Editing a minibinder against a DUF2524 protein

An aspartate stands out on one helix of the target, a DUF2524 domain-containing protein from Bacillales, placing a negative charge among exposed leucines. An 81-residue helical minibinder is modelled against this surface.

Target sequence, possibly one domain of the protein: MATRQSVEDCMNRCEDAILYANEQLDEALRQGFYQDAEFSEAQADLEQAVMELEKLKDSSNAQQREQLDRTRLKVQQLQNQMILQNQERPPYGTMM

Starting binder: SPEEEKRRQEALIESIVAKLADIVADLGPNADEEDRRLIAEAERLMAIPPEDFSEEQLERLLELKKELTRREIAAKRAARQ

This is the structural model for those sequences.
Amino acid sequence: MATRQSVEDCMNRCEDAILYANEQLDEALRQGFYQDAEFSEAQADLEQAVMELEKLKDSSNAQQREQLDRTRLKVQQLQNQMILQNQERPPYGTMM
Amino acid sequence: SPEEEKRRQEALIESIVAKLADIVADLGPNADEEDRRLIAEAERLMAIPPEDFSEEQLERLLELKKELTRREIAAKRAARQ
């Protein structure tokens, strides 16, 4: 059984990863391309959050799993947005 | 090109405005006094046509988005305790 504290800690880490990724998306759109290191770090943070979240679900009760599932959907939505932003990244030296 | 850069900035502003509207809706029922001040300032900036934004107004809109996002997350965390 996952503890209340362990689920709360996981949720907080997911929210921190979401916050950082949103900042990197805004910066990428503002500049017309992303900062390779920071954008990749934000994607890695989201991936790590998903791994922790899924691992914790195995030992979570129904209410905890519902909370984790809602958070997972937010992370997935953001991961999808980052993939789309990366695909629209202009080649070096083009007008975009 | 200056025209493409202008279109890109207008798209950014529209994206931020859409995200702010969602944040305001999520936070509004539980907004405290400081939240309401920030929301009012954001709504004033959101009323500016994207083509009329100055660089200073865009910077402020980005800062408001960041702060209101942090406040929304904090409110969610408090509700979980």

None of these binders has been made or assayed, and all structures and binding outcomes are computed.

The aspartate is target D26, which initially pairs with K65 in the binder's third helix. Further along that helix, binder T69 and I73 cover target L19, while binder R70, R77 and R80 meet an acidic strip formed by target E15, D16 and E23. From the first helix, binder R8 and L12 reach target L29 and R30. Every edit is to the binder, and each candidate is made from the working design, the best one so far.

1. E55L/E59D alters the third helix, where E55 has no steady partner and E59 grazes target R30. How does it stack up against the starting design? Prediction: Roughly level, so neither edit is kept. L55 stays clear of the target, D59 forms a salt bridge with target R30, and binder K19 gains a hydrogen bond to target Q81. Such polar contacts may add little when water competes for them.

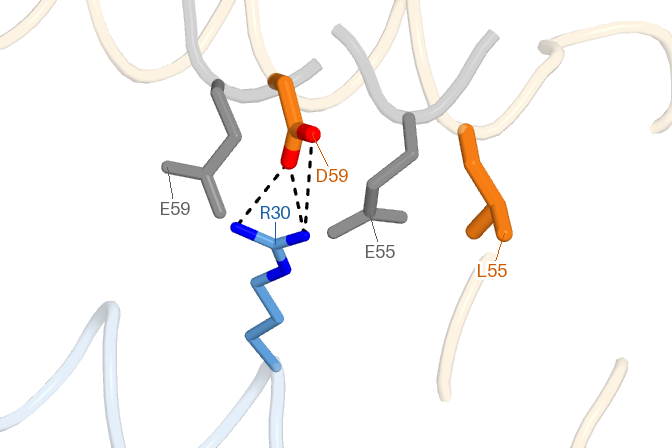
E55L/E59D is shown with target R30, with old side chains gray, new ones orange and target residues blue. Dashes in these pictures mark polar contacts in a single prediction; the text counts only contacts that most of the models share.

2. T69S removes a methyl group from a third-helix threonine resting against target L19. How does its affinity compare with the working design's? Prediction: It outperforms the working design and replaces it. S69 only brushes L19, so added contact cannot explain the gain. Perhaps the smaller residue lets the helices settle together more easily.

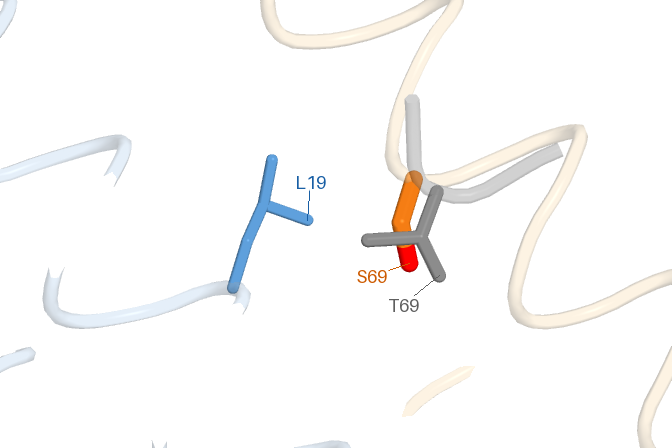
T69S is shown beside target L19.

3. I16V shortens a first-helix side chain that just reaches target D26. Is this a gain or a loss for binding? Prediction: Seemingly a gain, and V16 is carried forward. Valine touches that aspartate just as lightly, so the contacts leave the result unexplained.

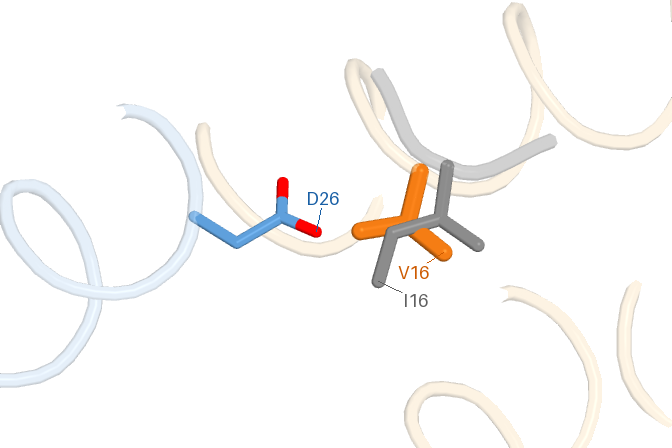
I16V is shown beside target D26.

4. R8N/K19R edits the first helix. R8 lies against target L29 and G32 and hydrogen-bonds to the L29 backbone, while K19 bonds to target N22 and pairs with target D26. How does this candidate stack up? Prediction: Ahead, and both edits stay. N8 hydrogen-bonds to target R89. R19 keeps the lysine's partners and adds the target's N22 backbone, L25 and Q81. Elsewhere, binder D26 pairs with target K74, and binder L62 leaves target D26 and R30. Arginine's broader reach may help, but neither edit can be credited alone.

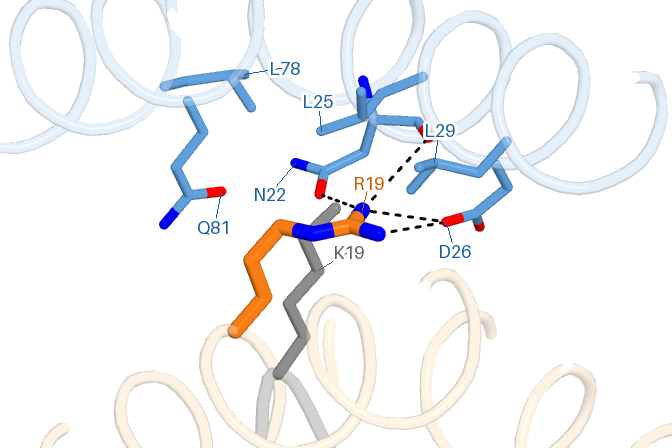
K19R is shown among target N22, L25, D26, L29, L78 and Q81.

5. V16I restores the first-helix isoleucine where valine grazes target D26. How does its affinity compare? Prediction: It falls far short, and V16 stays. I16 still only grazes the aspartate, but binder R19 loses its packing against target Q81. In this arrangement, the extra methyl group may disturb the arginine one turn away.

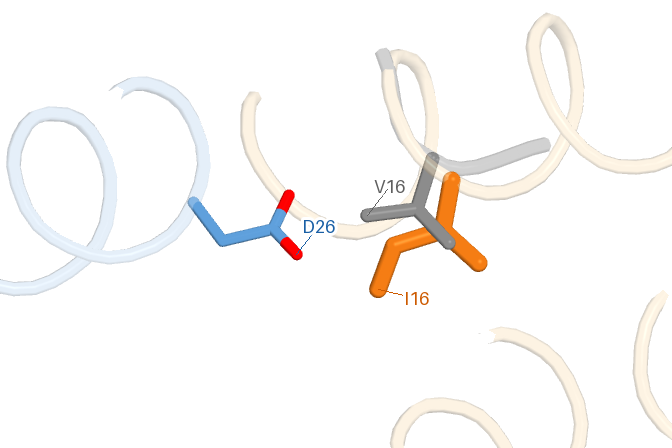
V16I is shown beside target D26.

6. N8F puts an aromatic ring in place of the first-helix asparagine bonded to target R89. Is it a gain or a loss? Prediction: Seemingly a loss, so it is dropped. F8 lies against target R89 and P90, and binder L62 regains target D26. That packing apparently fails to repay the lost hydrogen bond.

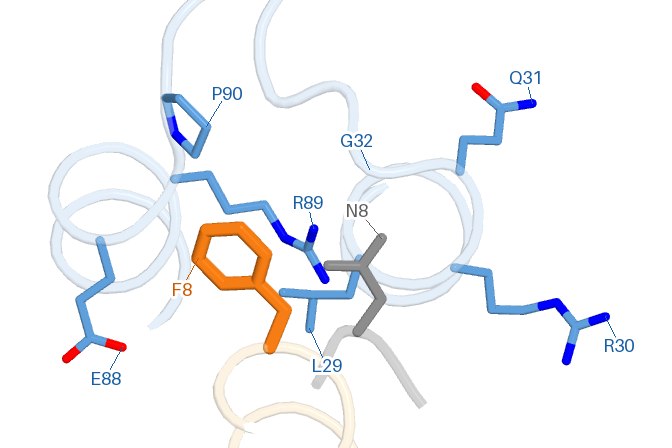
N8F is shown with target L29 through G32 and E88 through P90.

7. N8I replaces the same asparagine, the partner of target R89, with a branched hydrocarbon. How does it stack up against the working design? Prediction: Behind it, so N8 remains. I8 rests against target G32 instead. Together with N8F, this suggests that a polar bond serves this position better than hydrophobic contact.

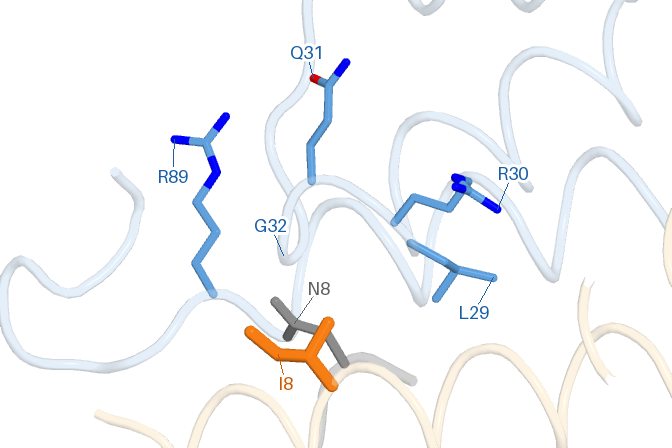
N8I is shown with target L29 through G32 and R89.

8. L12E/Q81Y changes a first-helix leucine nestled against target D26, L29 and R30, and the binder's terminal glutamine, which bonds to target E8. How does its affinity compare? Prediction: It falls far short and is discarded. No reliable placement emerges for the new residues. An acid beside target D26 could be repelled, though the tyrosine may share the blame.

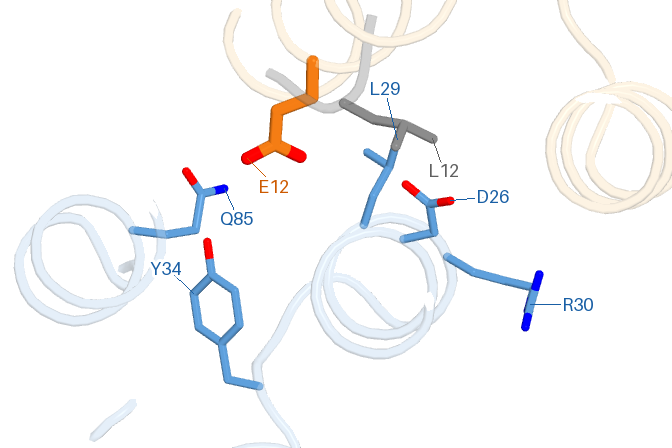
L12E is shown with target D26, L29, R30, Y34 and Q85.

9. L12F enlarges that leucine, which contacts target D26, L29 and R30, while keeping it hydrophobic. Is this a gain or a loss? Prediction: Seemingly a large loss, and L12 stays. F12 retains only L29, and binder N8 loses target R89, although binder R70 gains a salt bridge to target E23. The rigid ring probably fits the leucine's space poorly.

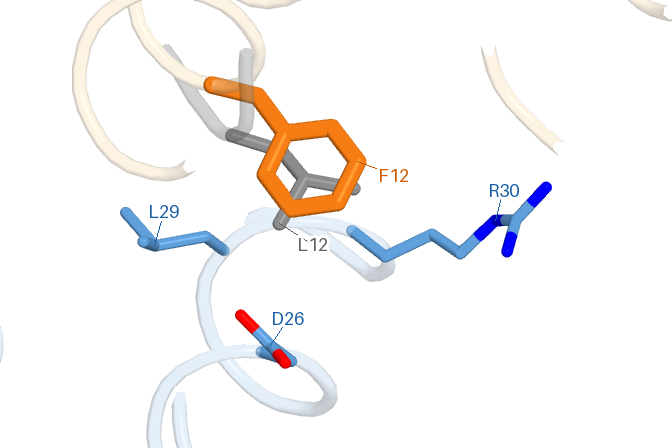
L12F is shown with target D26, L29 and R30.

10. R19F removes the first-helix arginine that bonds to target N22, pairs with target D26 and leans on target L25 and Q81. How does it stack up? Prediction: Ahead, making it the working design. The binder shifts, and F19 settles against target K74, Q77 and L78. Binder D26 now pairs with target R70, binder K65 bonds to target N22, and binder R80 touches target E8, while binder E59 loses its salt bridge to target R30. The ring seems to suit a patch formed by leucine and the carbon stems of polar side chains.

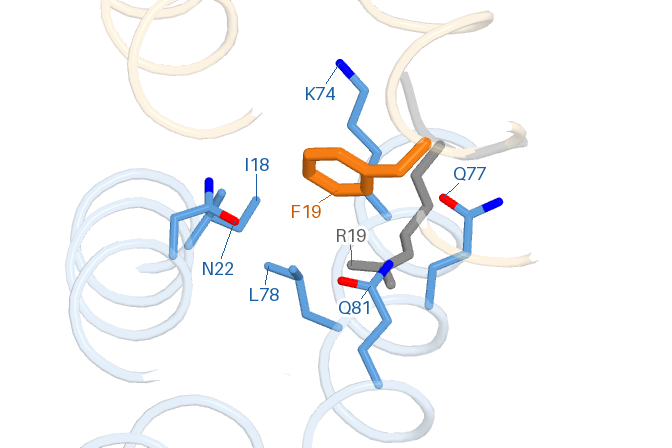
R19F is shown with target I18, N22, K74, Q77, L78 and Q81, with the old binder laid onto the new pose.

11. E59R/E72W replaces third-helix acids: E59 rests on target L29, and E72 pairs with target K74. How does its affinity compare? Prediction: It matches the working design closely and is not adopted. R59 still meets L29, and W72 lies along K74. Binder R70 pairs with target E23, and binder K76 no longer sits near the like charge of K74. These changes may offset the lost salt bridge.

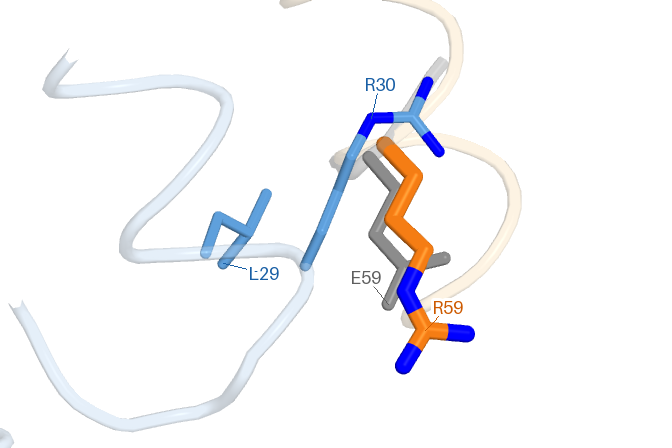
E59R is shown with target L29 and R30.

12. F19Y/E72N adds a hydroxyl to the ring lying on target K74, Q77 and L78, and removes the third-helix acid paired with K74. Is it a gain or a loss? Prediction: Seemingly a large loss, so both edits are dropped. Y19 contacts target N22 instead, and N72 has no lasting partner. The hydroxyl may be costly to bury, but its effect cannot be separated from losing the salt bridge.

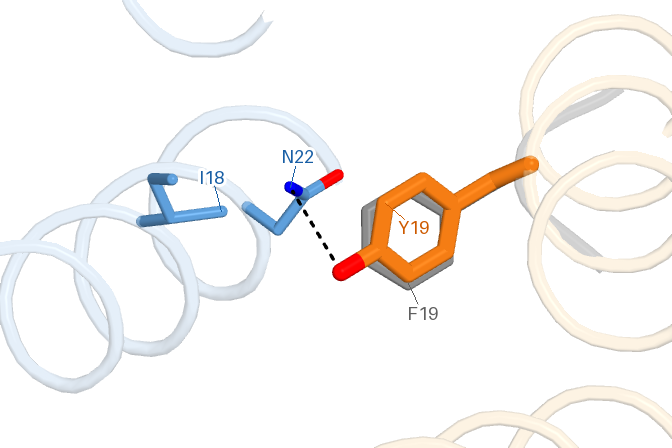
F19Y is shown with target I18 and N22, with the old binder laid onto the new pose.

13. D26W/R77Y replaces charges with aromatics. Binder D26, in the first helix, pairs with target R70 and K74. R77, in the third, pairs with target E15 and D16 and bonds to the target's N12 backbone. How does this candidate stack up? Prediction: Far behind, and it is set aside. It finds no dependable bound position, plausibly because one or both of those charges help to orient the binder.

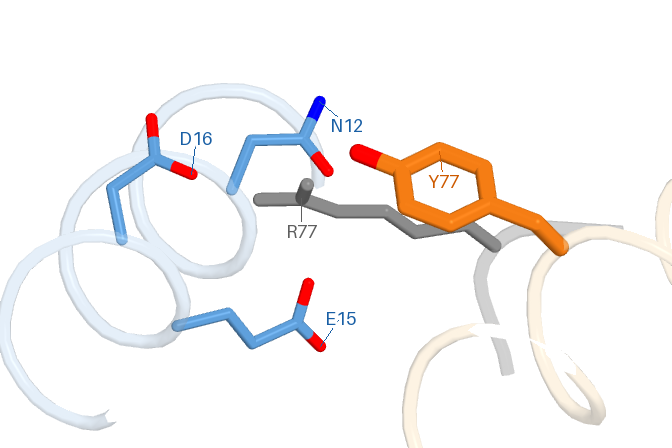
R77Y is shown with target N12, E15 and D16, with the candidate laid onto the earlier design's pose.

14. L12E/E63F changes L12, now against target Q81 and L84, and third-helix E63, which pairs with target R30. How does its affinity compare? Prediction: It is a close match, and the working design stands. E12 approaches the like charge of target E88, and F63 makes no steady contact. New packing may compensate: binder D22 and I23 meet target K74, and binder I73 meets target I18. The contrast with candidate 8 could reflect the shifted pose or the different accompanying edit.

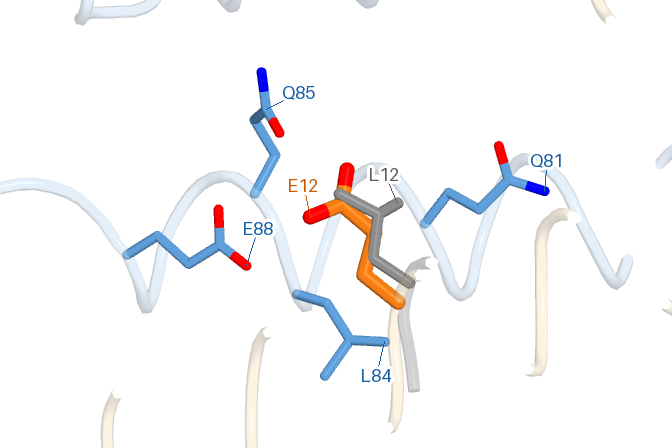
L12E is shown with target Q81, L84, Q85 and E88.

15. I73Y/R77T alters the third helix, where I73 covers target E15 and L19, and R77 engages target E15, D16 and the N12 backbone. Is it a gain or a loss? Prediction: Seemingly a large loss, so neither edit stays. The binder moves, Y73 touches E15 and bonds to D16, and T77 merely brushes N12. Losing the arginine's salt bridges is a likely cause, consistent with candidate 13, though neither candidate isolates it.

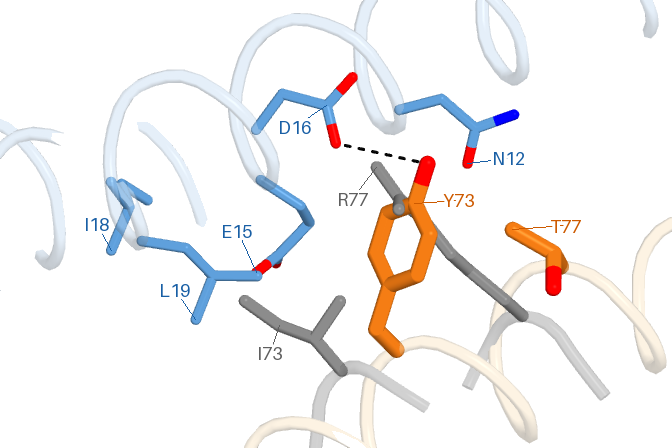
I73Y/R77T is shown with target N12, E15, D16, I18 and L19.

16. A18P/E63D changes a first-helix alanine grazing target Q77 and shortens the third-helix acid paired with target R30. How does it stack up? Prediction: Roughly level, and it is not kept. P18 still grazes Q77, D63 sits near the like charge of target D26, and binder I73 gains target I18. Proline usually strains a helix and like charges repel, so the contacts do not readily explain this tolerance.

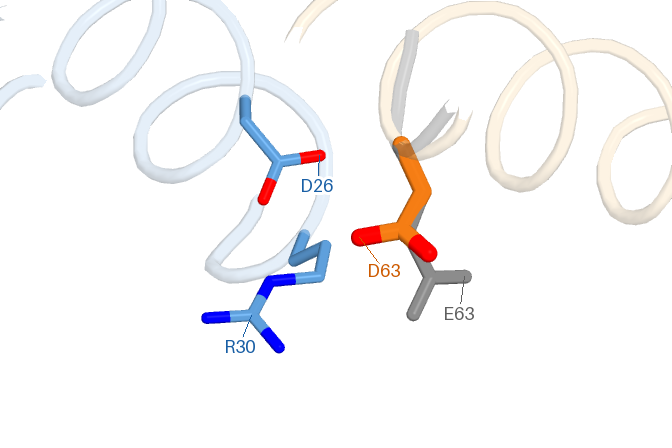
E63D is shown with target D26 and R30.

17. V16I/K65Q enlarges first-helix V16, now against target Q81, and neutralizes third-helix K65, which bonds to target N22 and Q81. How does its affinity compare? Prediction: It outperforms the working design, and both edits are kept. Each new residue retains the old partners, while binder L62 gains target L25 and binder I73 gains target I18. Glutamine may supply the same bonds without burying a charge, though the credit cannot be divided. I16 has different surroundings than in candidates 3 and 5, which may explain why it is now accommodated.

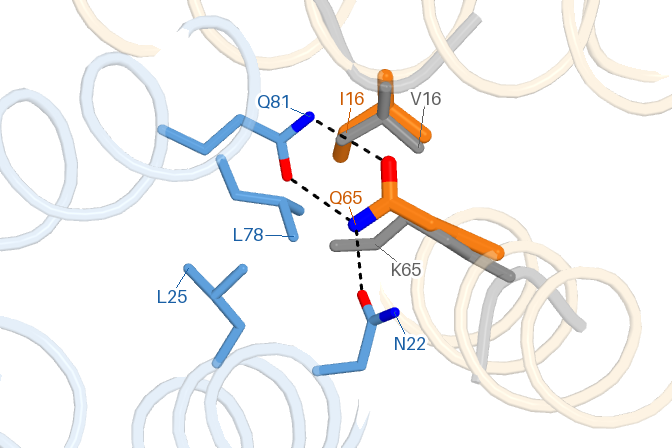
V16I/K65Q is shown with target N22, L25, L78 and Q81.

18. E63D alone shortens a third-helix glutamate that now only skims target D26 and R30. Is it a gain or a loss? Prediction: Seemingly neither, so E63 stays. D63 lies near the negative charge of target D26 at little apparent cost, suggesting a peripheral position.

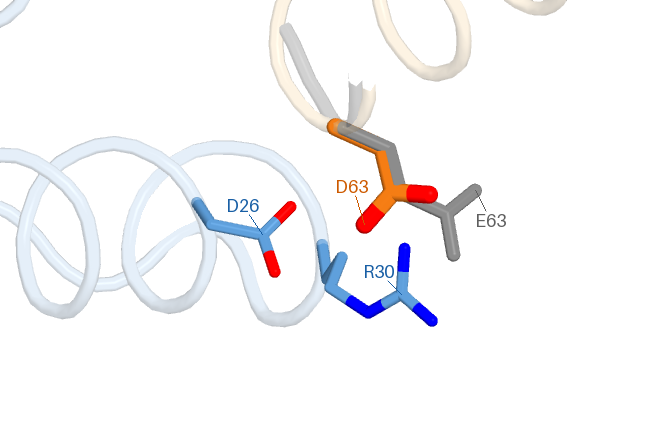
E63D is shown beside target D26 and R30.

The best design overall is candidate 17, which carries R8N/K19F/K65Q/T69S relative to the start, with position 16 back to isoleucine. It is predicted to bind far better than the starting design, and its interface is modelled with confidence.

Final binder: SPEEEKRNQEALIESIVAFLADIVADLGPNADEEDRRLIAEAERLMAIPPEDFSEEQLERLLELQKELSRREIAAKRAARQ

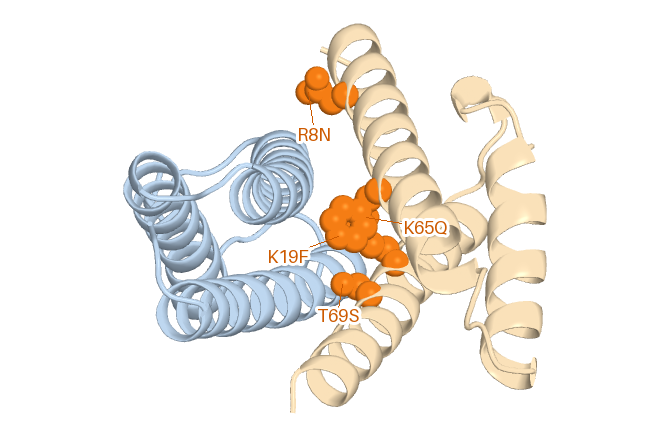
The final complex is shown with the target pale blue, the binder pale orange and side chains that differ from the start as orange spheres.

On the binder's first helix, the predictions favor phenylalanine at 19 against target K74, Q77 and L78, and an acid at 26 near target K74. L12 and I16 supply aliphatic packing around target Q81. Asparagine at 8, preferred to hydrophobic residues in the earlier pose, ends up bonded to target Q87.

On the third helix, they favor L62 against target L25 and L29, I73 against target I18 and L19, and neutral polar Q65 and S69 bonding to target N22. Positive side chains at 66, 70, 77 and 80 complement the target's E15, D16, E23 and D26. Binder positions 55, 59 and 63 appear tolerant.

The predictions discourage hydrophobic residues at binder position 8 and phenylalanine at 12, at least in the earlier pose. On the evidence of paired edits, they also discourage tyrosine at 19 or 73 and removing the charges at 26 and 77. A preference found in one pose deserves rechecking once the binder shifts.